Target, a CdiI immunity protein domain-containing protein from Pseudomonadota (possibly a single domain of it): MSRYDGRPFLRLLDCYVLDAIGHLDDLQRGALEAMEPNLASTFGVDGSWTEIVADQMEFPDSFPAQVRAIWQKNVSLAQDHGTAIDPYEFVLAFVNDNFPDAVV

Starting nanobody: QVQLVESGGGLVQAGGSLRLSCAASGRTSSISVTAWFRQAPGKEREFVAAVFFYGVTVYADSVKGRFTISRDNAKNTVFLQMNSLKPEDTAVYYCAAKGFSVDYDDESEYRYWGQGTQVTVSS

Backbone model:
């Protein structure tokens, strides 16, 4: 709750990264897709919610694949050591590390 | 944005033990991996051990079975327990932290560094 207070775009960014690693659930995806006309109006950009996030962040088309590769390498290392990674903890740490201005 | 402070270094006889601490402050939620590196006089800095935020630990072959890295999440502190110390363990030990790269032994991936703490093992 407090992470997103006054930071509505940060929720979209977290969801973008969560989706890139394959852990955005269908209910969350459906809600974001239903909001796309409102998001397009707000940001002045036609497109899906993922395209809007990528435009605002200036992400290259390859960025979701890069994030997924980082995630998969960490999952493999964790599995080799008999542990697992909470995808939500990964997303929080990844976004905080790579996009500190979005969290401020 | 992250400050790292090492402590616990000193002089110890061969066969002895030391425990190093690395206290992190600032935006510590951005840290995925914390590691120890060491540099002996006249040598390149080398990887010692690392711990990932999800609990995985990794070690250089030269310290496996003698050193243990651990993390106290409540205090943002990483420890290096060094047992069965040898004169060749003599070095300045550095704490370092980075994001999500799994290349834990590549020092160029580490964004934040402490100032180092001296460990001297007498024969």
């Amino acid at each position: 709750m407090s992470r997103y207070d006054g930071r509505p775009f940060l929720r979209l960014l977290d969801c973008y990264v969560l989706d890139a690693i394959g852990h955005l659930d269908d209910l969350q995806r459906g809600a974001l897709e239903a909001m796309e006309p409102n998001l397009a109006s707000t940001f002045g950009v036609d497109g899906s919610w993922t395209e809007i996030v990528a435009d605002q962040m200036e992400f290259p088309d390859s960025f979701p694949a890069q994030v997924r590769a980082i995630w998969q390498k960490n999952v493999s290392l964790a599995q080799d050591h008999g542990t697992a990674i909470d995808p939500y903890e990964f997303v929080l740490a990844f976004v905080n590390d790579n996009f500190p201005d979005a969290v401020v | 944005q992250v400050q790292l402070v090492e402590s616990g270094g000193g002089l110890v006889q061969a066969g002895g033990s030391l425990r190093l601490s690395c206290a992190a402050s600032g935006r510590t939620s951005s840290i995925s991996v914390t590691a120890w590196f060491r540099q002996a006089p006249g040598k390149e800095r080398e990887f010692v051990a690392a711990v990932f935020f999800y609990g995985v630990t990794v070690y250089a072959d030269s310290v496996k079975g003698r050193f243990t890295i651990s993390r106290d999440n409540a205090k943002n502190t990483v420890f290096l327990q060094m047992n069965s110390l040898k004169p060749e363990d003599t070095a300045v030990y550095y704490c370092a932290a980075k994001g999500f790269s799994v290349d834990y032994d590549d020092e160029s991936e580490y964004r934040y560094w402490g100032q180092g703490t001296q460990v001297t093992v007498s024969s």

The site was mainly helical, with a nonpolar patch (Ile85, Phe90, Ala93, Phe94) and polar residues including Lys73, Asn74, Asn96 and Asp97. All structures and binding effects described here are computed estimates, not yet confirmed by experiment. Numbering is sequential along each chain and follows no antibody scheme.

In the starting model, the binder's CDR1 lay against target Asn96, Asp97 and Pro100, while CDR2 covered the region from Asn74 to Phe90. In CDR3, Phe100 sat on the nonpolar patch and Arg111 formed a salt bridge with target Asp97. Every replacement was made in the binder, on the best sequence so far, called the working design.

## Step 1: S29A+Y54S+F100W

Here S29A+Y54S+F100W lowered predicted binding. Binder Ser29 had hydrogen-bonded to target Asn96, Tyr54 had hydrogen-bonded to target Asn74 and covered Ala78 and Ile85, and Phe100 had rested on target Phe90, Ala93 and Phe94. The variant removed a hydroxyl in CDR1 and a ring in CDR2, and enlarged a ring in CDR3. It could not be placed reliably, and the loss could not be assigned to one replacement.

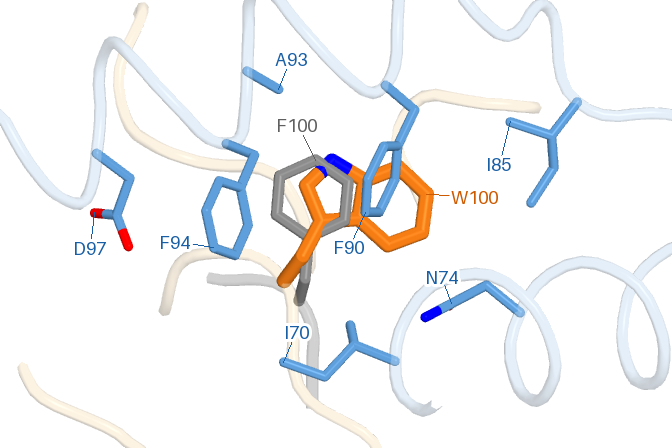
F100W with target Asn74, Phe90, Ala93 and Phe94; close-ups show the old side chain in gray, the new in orange and target residues in blue. Only one of the repeated predictions is pictured each time, with dashes for its possible hydrogen bonds; the description keeps to bonds found in a majority of the models.

## Step 2: F53S

Benchmarked against the working design, the F53S variant ranked higher for predicted binding. Phe53 in CDR2 had contacted target Ile85, Glu89 and Phe90, whereas serine made no lasting contact. Binder Tyr54 gained a backbone hydrogen bond with target Thr83. Binder Phe100 settled against target Asn74 and Ile85, giving up its backbone hydrogen bond to Asn74 and its contact with Phe94. Removing the bulky ring may have let the other aromatic residues fit better. F53S was carried forward.

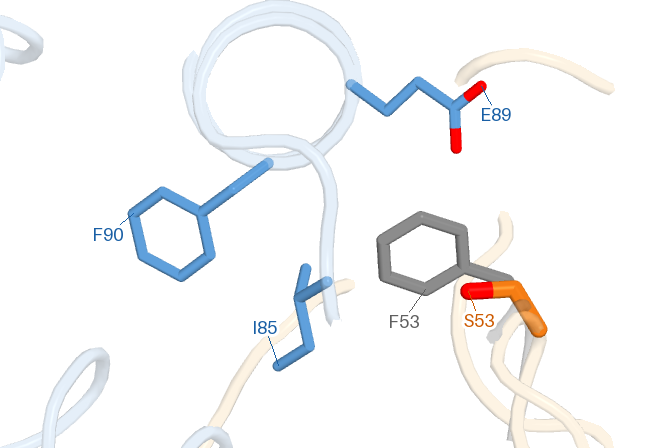
F53S with target Ile85, Glu89 and Phe90.

## Step 3: F100W

The F100W variant showed poorer predicted binding. Binder Phe100 had nestled among target Asn74, Ile85, Phe90 and Ala93, and no dependable binding geometry emerged with tryptophan. Since the indole is also aromatic, the result suggested that this patch was selective for size and shape.

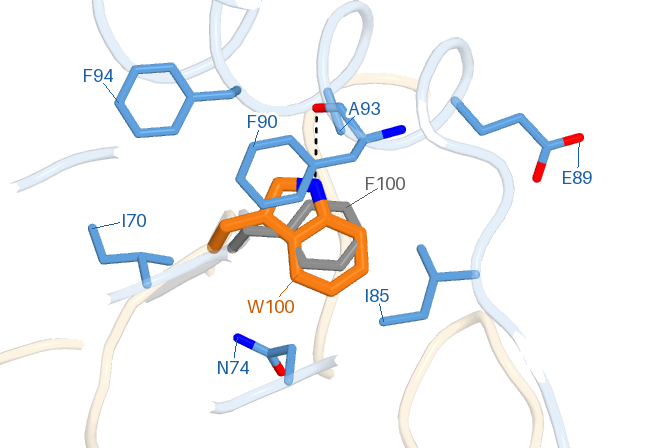
F100W with target Asn74, Ile85, Phe90 and Ala93.

## Step 4: F100M

F100M seemed to diminish predicted affinity sharply, and left the binder's position uncertain. Methionine is hydrophobic but flexible, and lacks the flat face that phenylalanine presented to target Ile85, Phe90 and Ala93. Hydrophobicity alone was apparently insufficient here.

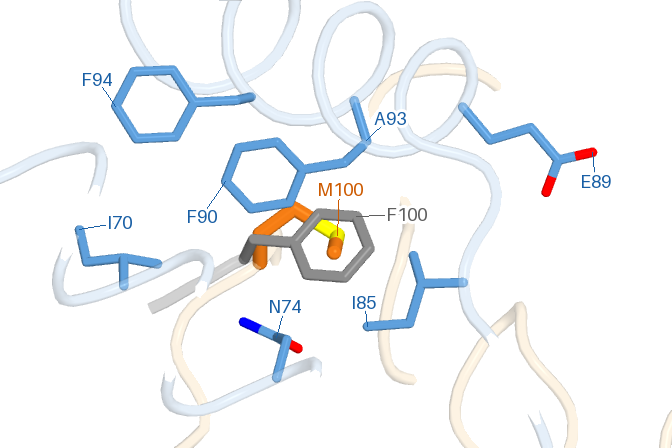
F100M with target Ile85, Phe90, Ala93 and Phe94.

## Step 5: F52T+G99F+F100N+Y112K

Here F52T+G99F+F100N+Y112K greatly lowered predicted binding. Binder Phe52 had leaned on target Leu77, while Gly99 and Tyr112 had only grazed target Asp97. The variant removed the rings at 52 and 112, added bulk at 99 and put a polar amide in place of Phe100. No reliable complex resulted. Losing Phe100 probably contributed, given the preceding steps, but its share was not isolated.

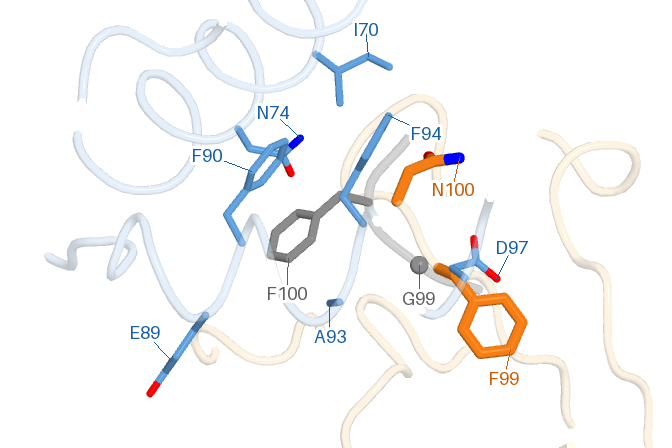
F100N and G99F laid onto the earlier design's pose, with target Phe90, Ala93 and Asp97.

## Step 6: G99N+F100E+V102E

Benchmarked against the working design, the G99N+F100E+V102E variant ranked lower for predicted binding. Binder Val102 had touched target Lys73, which a glutamate might in principle pair with, but the model was too uncertain to show such a bridge. A charge on the nonpolar patch at 100 would be costly to bury, and asparagine at 99 may have restricted the CDR3 backbone.

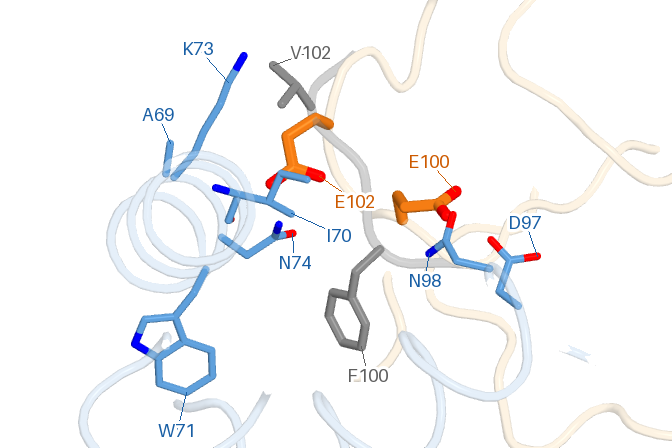
F100E and V102E laid onto the earlier design's pose, with target Ile70, Lys73 and Asn74.

## Step 7: R27G

The R27G variant showed essentially unchanged predicted binding. Arg27 in CDR1 had rested against target Asn96, and glycine made no persistent contact. Removing the whole side chain at little cost suggested that this contact contributed little. The working design kept arginine.

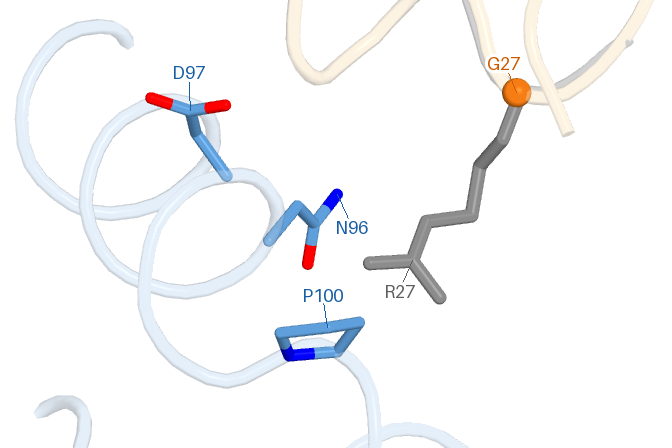
R27G with target Asn96, Asp97 and Pro100.

## Step 8: S29F+S30G+I31V+V102I

S29F+S30G+I31V+V102I seemed to diminish predicted affinity. Binder Ser29 had hydrogen-bonded to target Asn96, Ser30 had lain against Asn96 and Asp97, and Ile31 had made no regular contact. Both serine hydroxyls were removed from this polar surface, while binder Val102, beside target Lys73, grew by one carbon. The variant had no well-defined placement, so the effects could not be separated.

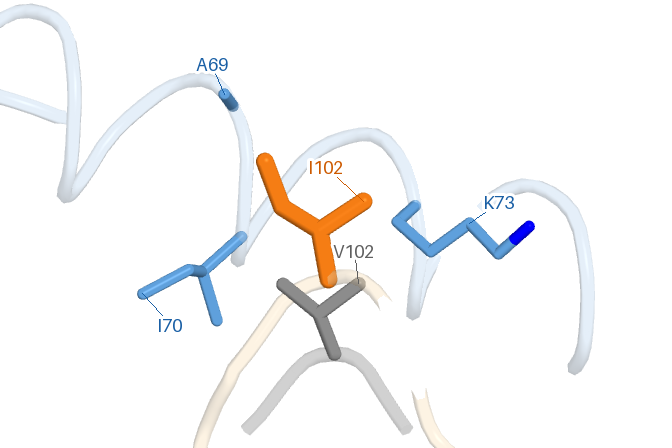
V102I with target Ala69, Ile70 and Lys73.

## Step 9: S29F

Here S29F alone lowered predicted binding, and the complex was again poorly defined. A phenyl ring cannot reproduce the hydrogen bond from binder Ser29 to target Asn96, and it may have crowded the helix. A small polar residue appeared better suited to this CDR1 position.

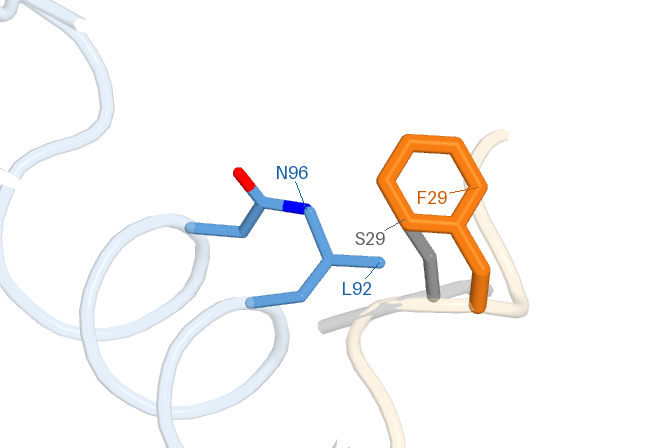
S29F with target Leu92 and Asn96.

## Step 10: R27Q+Y54T+G99A+F100L

Benchmarked against the working design, the R27Q+Y54T+G99A+F100L variant ranked far lower for predicted binding. Threonine was probably too short to match binder Tyr54, which had spanned target Asn74, Ala78 and Ile85, and leucine lacked the ring of Phe100. These were likelier causes than glutamine at the tolerant position 27, although alanine at 99 could also have mattered. No trustworthy structure was available to distinguish them.

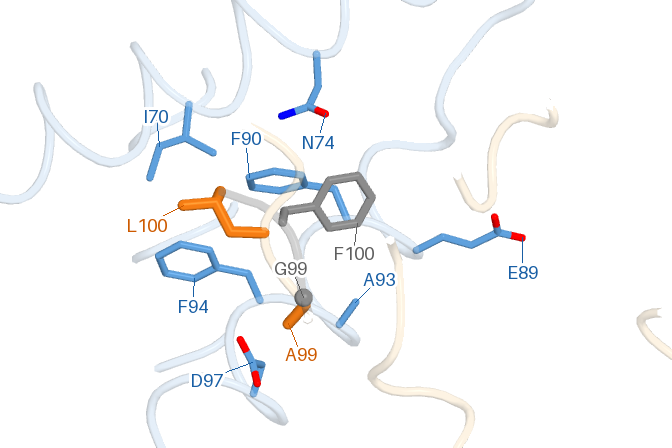
F100L and G99A laid onto the earlier design's pose, with target Phe90, Ala93 and Asp97.

## Step 11: S30D

The S30D variant showed much poorer predicted binding and could not be positioned with confidence. Binder Ser30 had sat directly against target Asn96 and Asp97. Aspartate would bring a second carboxylate next to Asp97, making charge repulsion a plausible explanation.

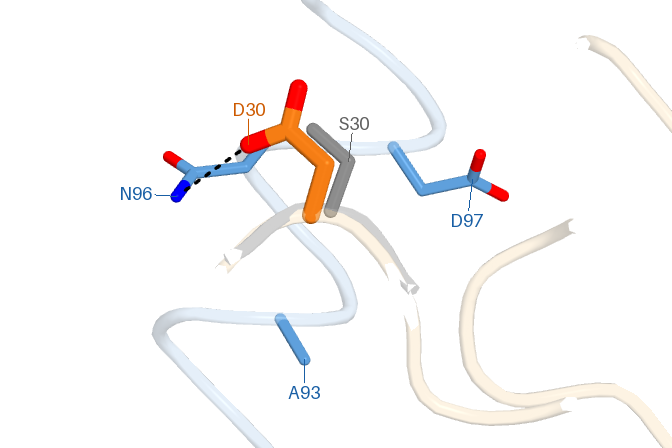
S30D with target Ala93, Asn96 and Asp97.

## Step 12: S32A+F52Y+K98A

S32A+F52Y+K98A seemed to enhance predicted affinity substantially. Binder positions 32 and 98 made no sustained target contact before or after, and Tyr52 rested on target Leu77 as phenylalanine had. Elsewhere, binder Phe100 regained its backbone hydrogen bond to target Asn74 but left Ile85, and Val102 lost contact with target Lys73. These shifts did not explain so large a gain, which may have arisen from loop conformation. All three replacements were carried forward.

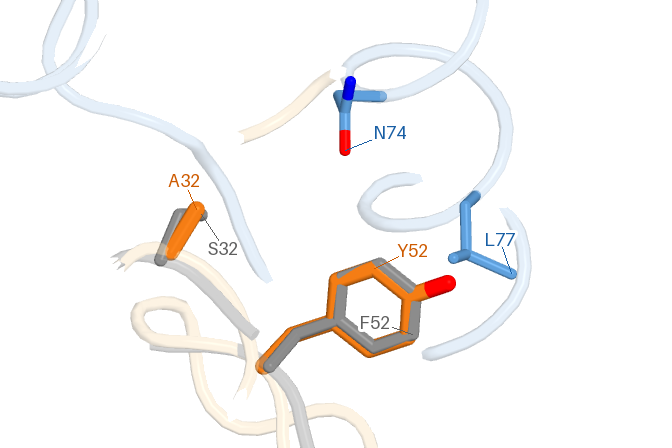
F52Y and S32A with target Asn74 and Leu77.

## Step 13: R27L+F100E+D103S

Here R27L+F100E+D103S lowered predicted binding steeply. Binder Arg27 had contacted target Asn96 and Val103, and binder Asp103 had formed a salt bridge with target Lys73. Serine removed the charge needed for that bridge, while glutamate again replaced the ring that had lain on target Phe90 and Ala93. Either could have been damaging, but the arrangement of the variant remained unresolved.

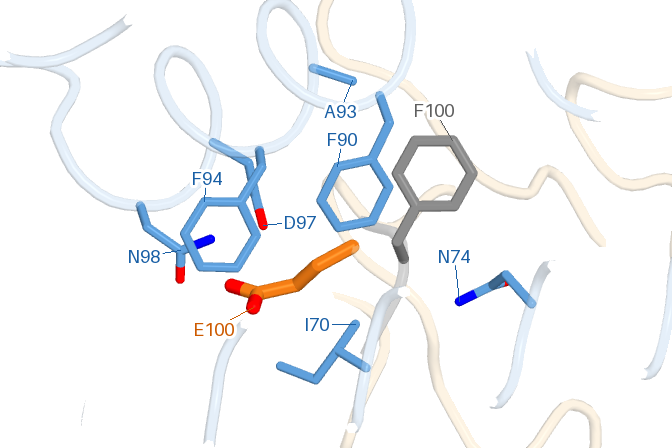
F100E laid onto the earlier design's pose, with target Asn74, Phe90 and Ala93.

## Step 14: S101T

Benchmarked against the working design, the S101T variant ranked lower for predicted binding. Ser101 in CDR3 had touched target Ile70, but threonine did not hold that contact, and a new one between binder Arg27 and target Pro100 evidently did not compensate. Branching at the beta carbon, close to the backbone, may have disfavored the loop's bound shape.

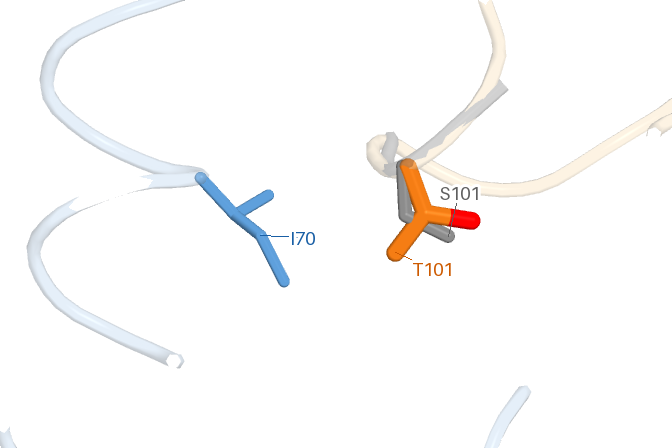
S101T with target Ile70.

## Step 15: Y52F+A98K+S101L+E107S

The Y52F+A98K+S101L+E107S variant showed much better predicted binding. The restored binder Phe52 stayed on target Leu77, and the restored Lys98 now formed a salt bridge with target Asp97. Binder Leu101 no longer touched target Ile70 as serine had, but made a backbone hydrogen bond to Asn74, while that of Phe100 was lost. Binder position 107 remained out of contact.

In addition, binder Gly99 gained a backbone hydrogen bond to target Asp97, Phe100 returned to Ile85 and Val102 reached Ile70, while Ser29 lost a contact with Leu92. The pattern suggested a reseated CDR3, which leucine, branching farther from the backbone than threonine, may have permitted. No replacement could be credited alone, and all four were carried forward.

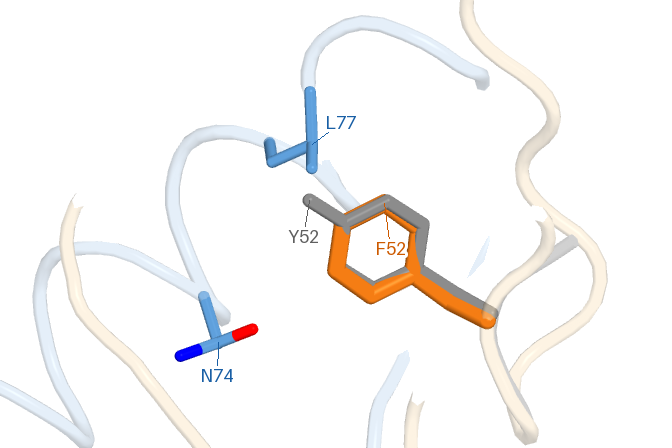
Y52F with target Asn74 and Leu77.

## Step 16: S53F+V102I+R111Y

S53F+V102I+R111Y seemed to diminish predicted affinity severely, and gave no credible bound arrangement. It replaced the noncontacting binder Ser53 with the ring whose removal had helped earlier, and enlarged Val102 against target Ile70 and Lys73. It also removed binder Arg111, which had formed a salt bridge with target Asp97 and a hydrogen bond with target Asn98. Tyrosine could not supply that charge, although the individual effects were not separated.

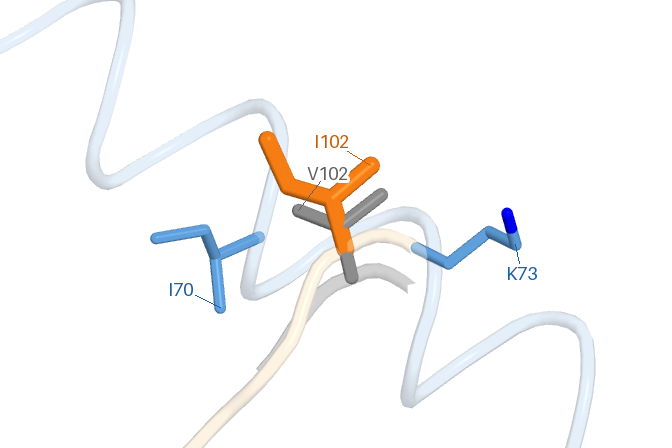
V102I with target Ile70 and Lys73.

## Final design and target preferences

The best design came from step 15 and ranked far above the start for predicted binding, with a confidently modelled interface. Its net changes were S32A+F53S+S101L+E107S.

Final sequence: QVQLVESGGGLVQAGGSLRLSCAASGRTSSIAVTAWFRQAPGKEREFVAAVFSYGVTVYADSVKGRFTISRDNAKNTVFLQMNSLKPEDTAVYYCAAKGFLVDYDDSSEYRYWGQGTQVTVSS

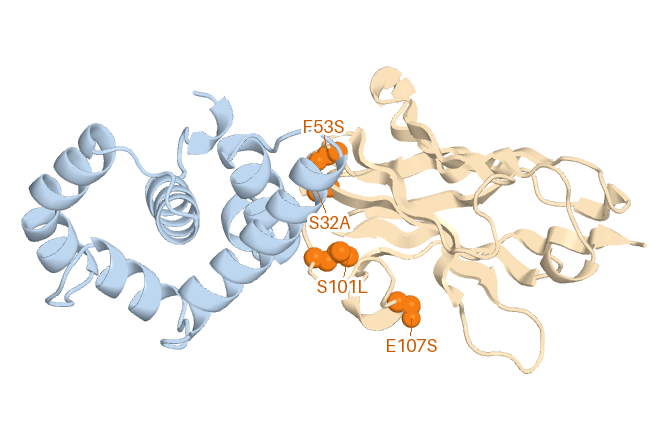
The final complex, with the target in pale blue, the binder in pale orange and side chains differing from the start as orange spheres.

The predictions favored phenylalanine at binder position 100, seated against target Asn74, Ile85, Phe90 and Ala93. Tryptophan and methionine each fared worse alone, and every combination that replaced this residue also lost ground. In CDR2, they favored a small serine at 53, with Tyr54 spanning target Asn74, Ala78 and Ile85. Either phenylalanine or tyrosine served at 52, against target Leu77.

Around the patch, the best model paired complementary charges: binder Lys98 and Arg111 with target Asp97, and binder Asp103 with target Lys73. Binder Gly99 and Leu101 added backbone hydrogen bonds, and Val102 rested on target Ile70 and Lys73. These residues, like Tyr54, were supported by their contacts and by combined replacements only, and an earlier design had improved without Lys98.

In CDR1, the predictions favored small, neutral serines at 29 and 30, facing target Asn96 and Asp97, while the side chain at 27 appeared dispensable. The features to avoid were a phenyl ring at 29 or 53, a negative charge at 30, threonine at 101 and loss of the phenylalanine at 100.